The target was a thioredoxin-dependent peroxiredoxin from Chloroflexota, a member of an enzyme family that reduces peroxides. Its binding site combined the ends of two helices with a neighbouring stretch of strands and loops bearing methionine, tyrosine and basic side chains.

Target sequence: MPVVGEKAPDFELANQDGQTVRLSDFRGKKVVLFAFPKAGTSGCTTQACGLRDEFPHIEGANAVVLGLSPDQPEDLKKWQTEENLPYDLLSDPEHTVLDAWGVWGEKSMYGKTYMGVIRSHWIIDEAGTVADAHIKVSPQKSVEFVRKFLAE

Starting design, a helical minibinder of 91 residues: SRLRRIQRLFRRIKRQAQALARRARGFPPLARTIAEPIADADRLFQRLARQRPGRAGRRRRHEELLDVAFDLEDFAHWNEAEYRALLRARQ

This is the structural model for those sequences.
């Protein structure tokens, strides 16, 4: 699991259009990377649309947004179009990158456990170092923390 | 009101999760995994919704209620993916 001050692990994933995107493609810009369980759900839509609504502020801070989930590219494209998301969504259907980032794991619900995506976000600085991290964050708090971090 | 909107959201999510639990009856270990957390989430949601917080506590209650709702939604969608994988494996 990447922690603040460490070099963020690189990755290479297909986006919603099937195009290869690498984290290292974004050196020179901050990256808001958010991990979410499933495109189209109410919680994921709250997080994604909140970041969309903050997008002018995020761009003004020399930052881009990347979403990360196990959804297939086609499902990500549909959701991106429906919600007018102005940023890339990355497909990790085998959970390889999610696992490397420590957010594919055991979740607990009232004493029962299951495997799933732990909703999280990171801010990666212009040099590729983790500048901020919020693991197991609610959709609304995720947006609030990103806005506050980038306003500093 | 904001509380009423959150309650409507939770009811929709609960109904979706319950429908999945019914579909999963052909896979008993999965059906058992799904059903009990739905009931537990509902009990917690109703307990939180009945609280009478002061003005300062009302926002916290709304956040806690949304957390319960979104956690159940995430749980349900994860288990729907497991259900679909089990269906594919039967072929």
């Amino acid at each position: 699991m990447p922690v603040v001050g460490e070099k963020a692990p690189d990755f290479e994933l297909a986006n919603q259009d099937g195009q290869t995107v690498r984290l290292s493609d974004f050196r020179g810009k901050k990256v808001v990377l958010f991990a979410f369980p499933k495109a189209g759900t109410s919680g994921c839509t709250t997080q994604a649309c909140g970041l969309r609504d903050e997008f002018p502020h995020i761009e003004g801070a020399n930052a881009v947004v990347l979403g990360l989930s196990p959804d297939q590219p086609e499902d990500l494209k549909k959701w991106q179009t429906e919600e007018n998301l102005p940023y890339d969504l990355l497909s990790d259907p085998e959970h390889t990158v999610l696992d490397a980032w420590g957010v594919w794991g055991e979740k607990s619900m009232y004493g029962k456990t299951y495997m799933g995506v732990i909703r999280s976000h990171w801010i990666i600085d212009e040099a590729g170092t983790v500048a901020d991290a919020h693991i197991k964050v609610s959709p609304q708090k995720s947006v609030e923390f990103v806005r506050k971090f980038l306003a500093e | 009101s904001r509380l009423r909107r959150i309650q409507r959201l939770f009811r929709r999510i609960k109904r979706q999760a319950q429908a999945l639990a019914r579909r999963a009856r052909g896979f008993p270990p999965l059906a058992r995994t799904i059903a009990e957390p739905i009931a537990d989430a509902d009990r917690l949601f109703q307990r939180l919704a009945r609280q009478r917080p002061g003005r300062a506590g009302r926002r916290r209650r709304h956040e806690e209620l949304l957390d319960v709702a979104f956690d159940l939604e995430d749980f349900a969608h994860w288990n729907e993916a497991e259900y679909r994988a089990l269906l594919r494996a039967r072929q």

In the starting model, binder helix 3 ran across the site, from target S42, G43 and P139 past R119 to M109 and Y114. Binder helix 2 lay against target M109, Y110 and K112, while R12 of binder helix 1 hydrogen-bonded to target S42. Structures and outcomes alike came from computer prediction, not laboratory measurement. Each mutant was made from the current lead, initially the starting design, and ranked against it. All mutations were in the binder.

W78I, in helix 3, was predicted to be harmless. The tryptophan had rested on target Y114 and M115 and hydrogen-bonded to the M115 backbone, whereas isoleucine kept only the Y114 contact. The interactions with M115 therefore seemed to bring little net benefit. The starting design remained the lead.

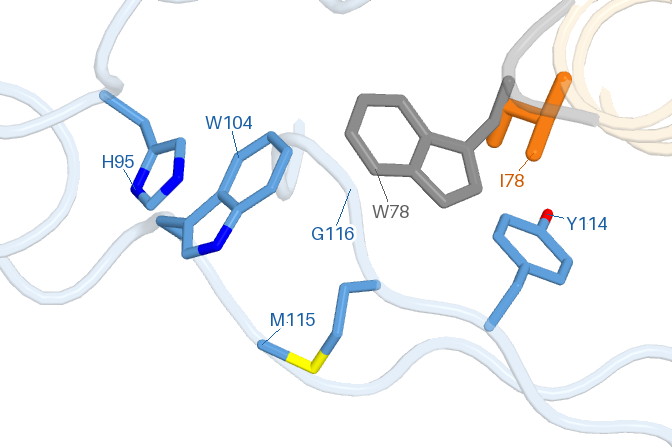
W78I, with the old side chain in gray, the new one in orange, and target residues including Y114 and M115 in blue. In every panel, a dashed line is a polar contact in that particular model; the text counts only contacts that most of the models share.

P37V, in helix 2, left computed binding about the same and was not kept. Valine lay against target M109 and K112 just as proline had, and binder D71 picked up a contact with M109. One compact nonpolar side chain apparently stood in for the other.

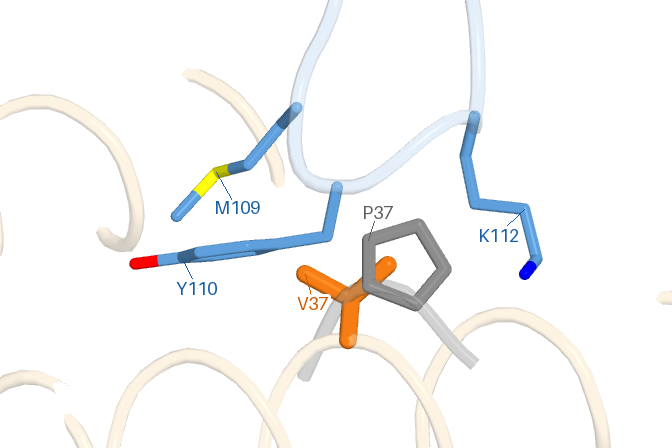
P37V beside target M109, Y110 and K112.

D74S, in helix 3, was expected to reduce affinity. The aspartate had formed a salt bridge with target R119 and touched the target's own P37. The mutant could not be placed reliably on the target, so its contacts were unknown, but a neutral serine could not have supplied the charge that complemented the arginine.

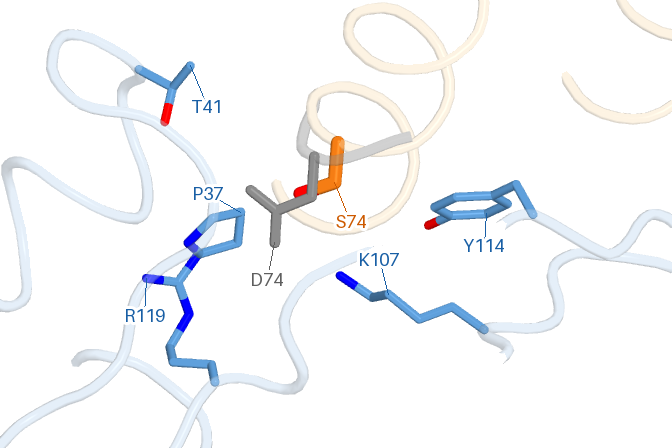
D74S among target residues including P37, K107 and R119.

Computed binding also went down with E73S, one position earlier. The glutamate had sat against target T41 and S42, hydrogen-bonding to the S42 side chain and the backbone of S42 and G43. Exposed backbone NH groups at the start of a helix are good partners for a carboxylate, and serine probably lacked both the reach and the charge. This mutant also gave no dependable model of the complex, and E73 stayed.

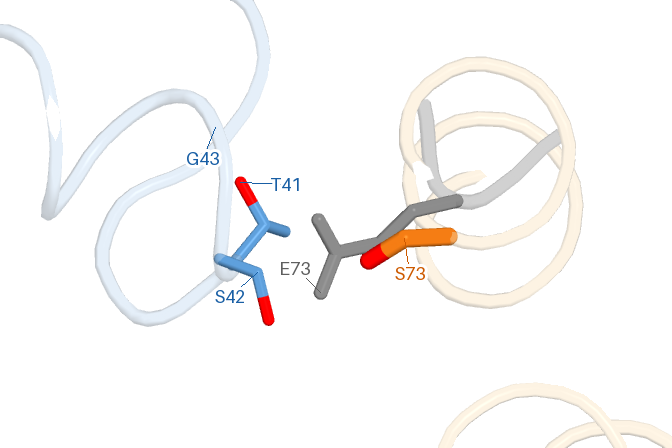
E73S next to target T41, S42 and G43.

W78G was expected to enhance affinity greatly. Glycine gave up the tryptophan's hydrogen bond and only grazed target Y114 and M115. Meanwhile the backbone of binder F75 gained a hydrogen bond to Y114, and binder A41 lost contact with target Y110. Since isoleucine had brought no gain, removing the side chain altogether may have been what let Y114 settle against helix 3. This mutant became the current lead.

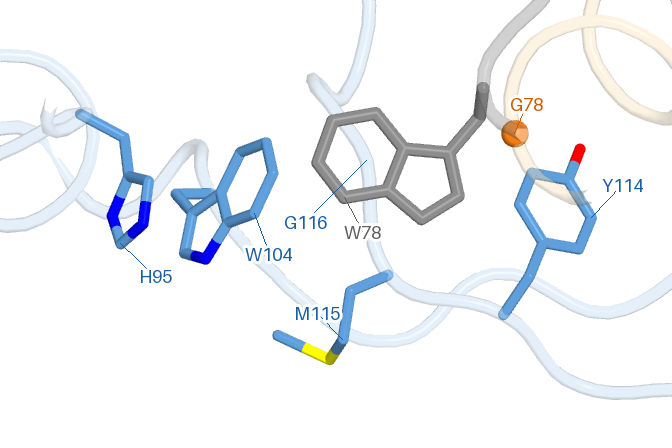
W78G with target residues including W104, Y114 and M115.

N79E+E82D, further along helix 3, was predicted to be very harmful. In the current lead, N79 hydrogen-bonded to target K112 and E82 formed a salt bridge with it. In the mutant, E79 took over the salt bridge, the shorter D82 had no lasting target contact, and binder L66 met target Q140. With the lysine still paired, the contacts did not explain so large a drop, and neither mutation could be blamed individually.

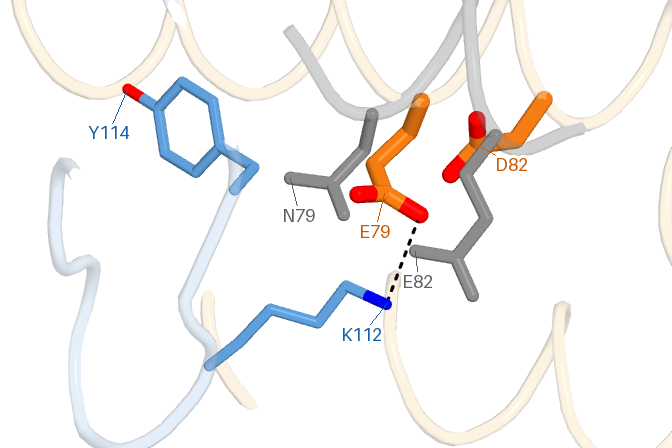
N79E+E82D near target K112 and Y114.

With N79G+E82K, computed binding went down sharply. G79 had no consistent partner and K82 only brushed target Y114, while target K112 was taken up by binder E36 and P37. Binder D74 also lost a salt bridge with target K107. A second consecutive glycine may have loosened the helix, or the new lysine may have been unwelcome near a basic surface, but the two effects were not separated.

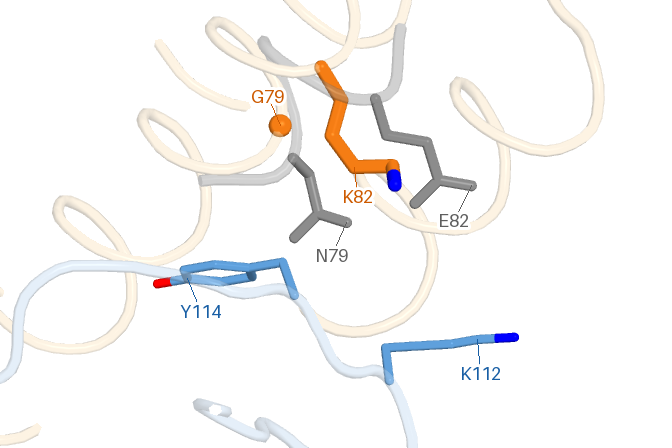
N79G+E82K near target K112 and Y114.

F75G+E82L, also in helix 3, was predicted to be harmful. F75 had nestled against target M109, K112 and Y114, and glycine preserved only the backbone hydrogen bond to Y114. L82 made no stable target contact, and K112 again traded binder N79 and E82 for E36 and P37. Lost nonpolar packing at position 75 was a plausible cause, although the paired mutation left that uncertain.

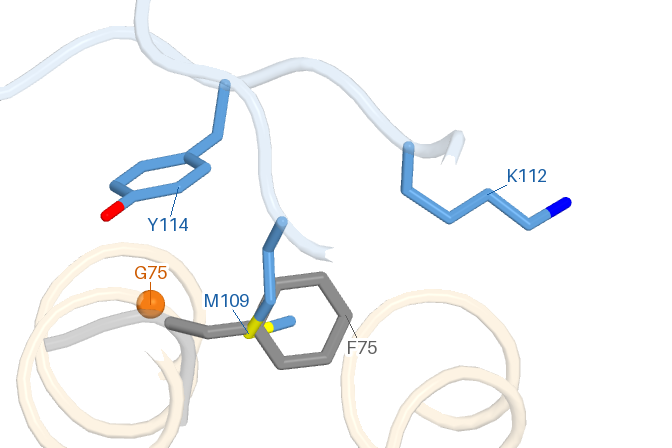
The F75G mutation with target M109, K112 and Y114.

P37V, now on the W78G background, was again predicted to be harmless. Proline had touched only target Y110 here, while valine reached M109 and K112 as well. Binder A41 gained contact with Y110, and binder D71 with M109. Target K112 paired with binder E36 and let go of F75, N79 and E82, suggesting that it could change partners at little net cost. The current lead still carried W78G alone.

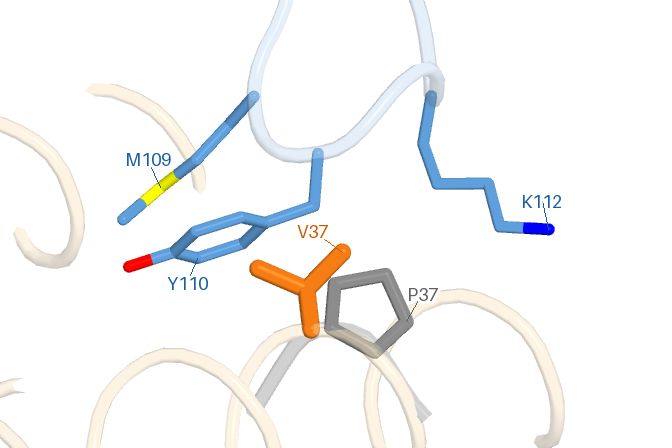
P37V shown with target M109, Y110 and K112.

F70G, in helix 3, was expected to reduce affinity severely. The ring had covered target S42, G43 and P139, and glycine held none of them. Binder E73 lost its packing against S42 and its hydrogen bond to G43, and binder D74 lost its salt bridge with target R119, although binder A41 gained a contact with target M109. The phenylalanine thus appeared both to fill space and to steady the polar contacts beside it.

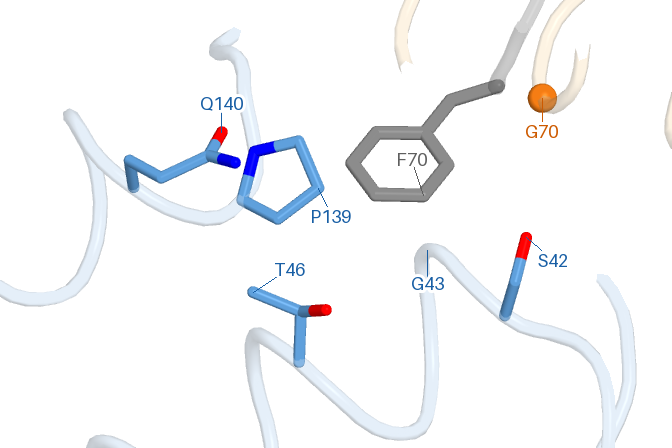
F70G opposite target residues including S42, G43 and P139.

Computed binding went down with F70S as well. Serine only skimmed target S42, G43 and R119, and binder E73 again lost its bond to G43. New contacts from binder L9 to S42 and from binder D74 to target P37 did not compensate. The R119 salt bridge survived, which may explain why the penalty was milder than with glycine.

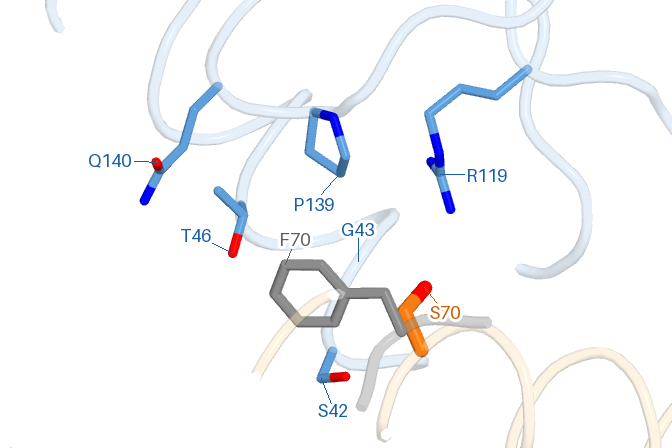
F70S opposite target residues including S42, G43, R119 and P139.

F75I was predicted to be strongly harmful. Isoleucine still touched target M109 and Y114, but lost the K112 contact and the backbone hydrogen bond to Y114. Binder T33 and N79 also released K112, binder L44 replaced binder P37 against target Y110, and binder D74 met target P37. A side chain branching so near the backbone may have disturbed the close fit of helix 3 against Y114.

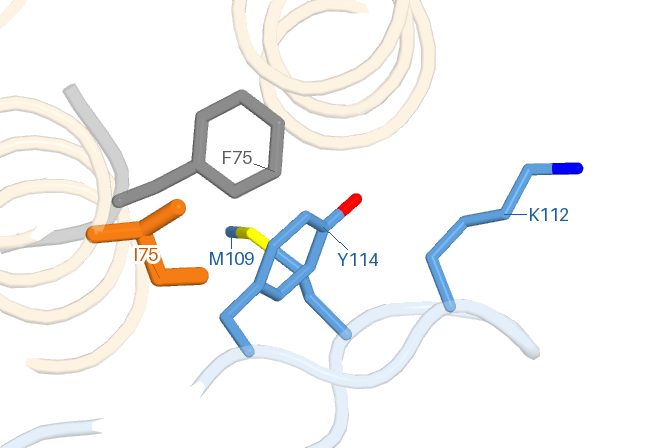
F75I alongside target M109, K112 and Y114.

F75M was expected to leave affinity essentially unchanged, and was not carried forward. Methionine kept the packing against target M109 and Y114 and the backbone hydrogen bond. Target K112 exchanged binder T33, N79 and residue 75 for E36 and P37, the latter leaving target Y110. Those losses had also occurred with isoleucine, so the difference probably lay in methionine's flexible, unbranched shape and the preserved bond to Y114.

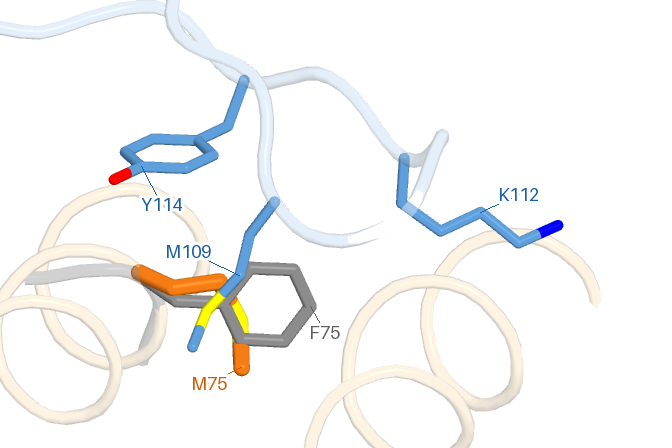
F75M alongside target M109, K112 and Y114.

Computed binding went up with P37V+L44H, both in helix 2. L44 had scarcely reached target Y110, whereas histidine hydrogen-bonded to it, and position 37 moved its contacts from Y110 to target M109 and K112. The shifts elsewhere matched those of P37V alone, including the salt bridge from binder E36 to K112. Because P37V alone had been neutral on this background, the gain pointed to H44 as a polar partner for the tyrosine, though it was never tested without V37. Both mutations joined W78G in the current lead.

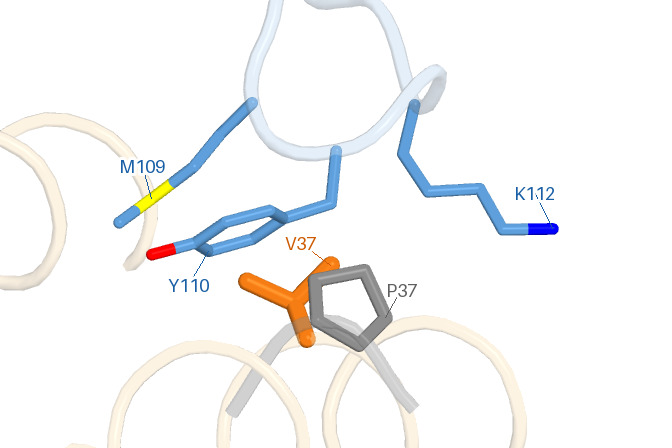
The P37V mutation facing target M109, Y110 and K112.

V37W was predicted to be highly harmful. Tryptophan added target Y110 and Y114 to valine's contacts with M109 and K112, and binder E36 and D40 made new interactions with K112. However, binder L72 and F75 both lost their hold on M109. The bulky ring seemed to win its contacts by displacing the methionine from helix 3, and valine was retained.

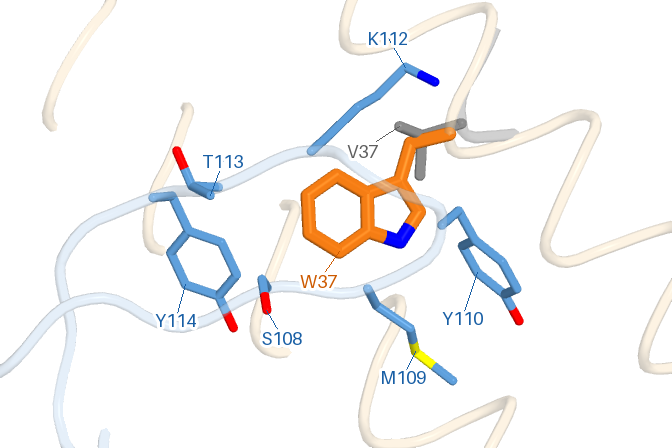
V37W among target residues including M109, Y110, K112 and Y114.

L66F, in helix 3, made no appreciable difference to computed binding and was not adopted. Leucine and phenylalanine each made only glancing contact with target Q140, consistent with a position on the rim where a larger side chain had little to engage.

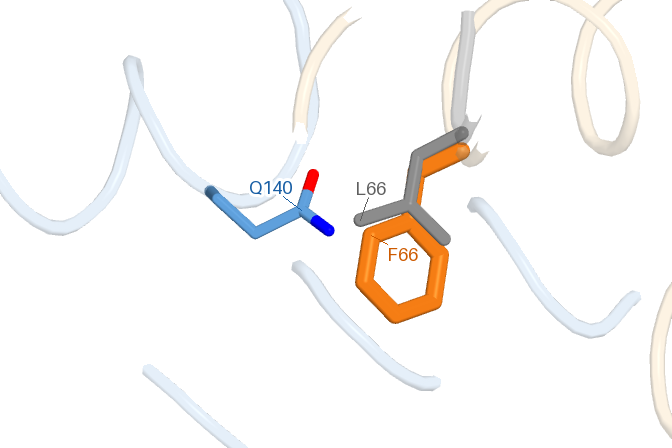
L66F near target Q140.

The best design overall was P37V+L44H+W78G, which had a confidently modelled interface and ranked far above the start in predicted binding.

Final sequence: SRLRRIQRLFRRIKRQAQALARRARGFPPLARTIAEVIADADRHFQRLARQRPGRAGRRRRHEELLDVAFDLEDFAHGNEAEYRALLRARQ

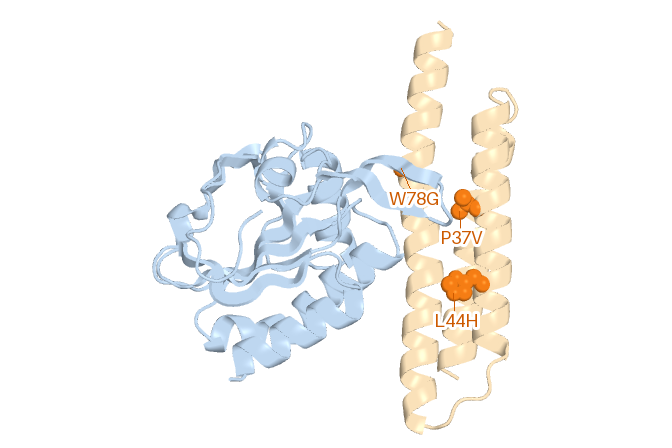
The final complex, with the target in pale blue, the binder in pale orange and the side chains that differ from the start as orange spheres.

Taken together, the predictions favored a binder anchored by an aromatic ring and two acids on helix 3. Binder F70 covered target S42, G43 and P139, binder E73 hydrogen-bonded to the backbone of S42 and G43, and binder D74 paired with target K107 and R119. Serine at any of the three lowered computed binding, and glycine at position 70 lowered it steeply.

Around target M109, Y110 and Y114, the models favored fit over bulk. Binder position 75 suited phenylalanine or methionine but not isoleucine, and position 78 did best as glycine, apparently leaving room for Y114. On helix 2, they favored a compact proline or valine at position 37, and a histidine at position 44 able to hydrogen-bond to Y110. Tryptophan at position 37 was one to avoid despite its extra contacts. Target K112 accepted an acidic partner from either helix 2 or helix 3, yet binder N79 and E82 were best left alone, since every double mutant that altered either was predicted to bind less well.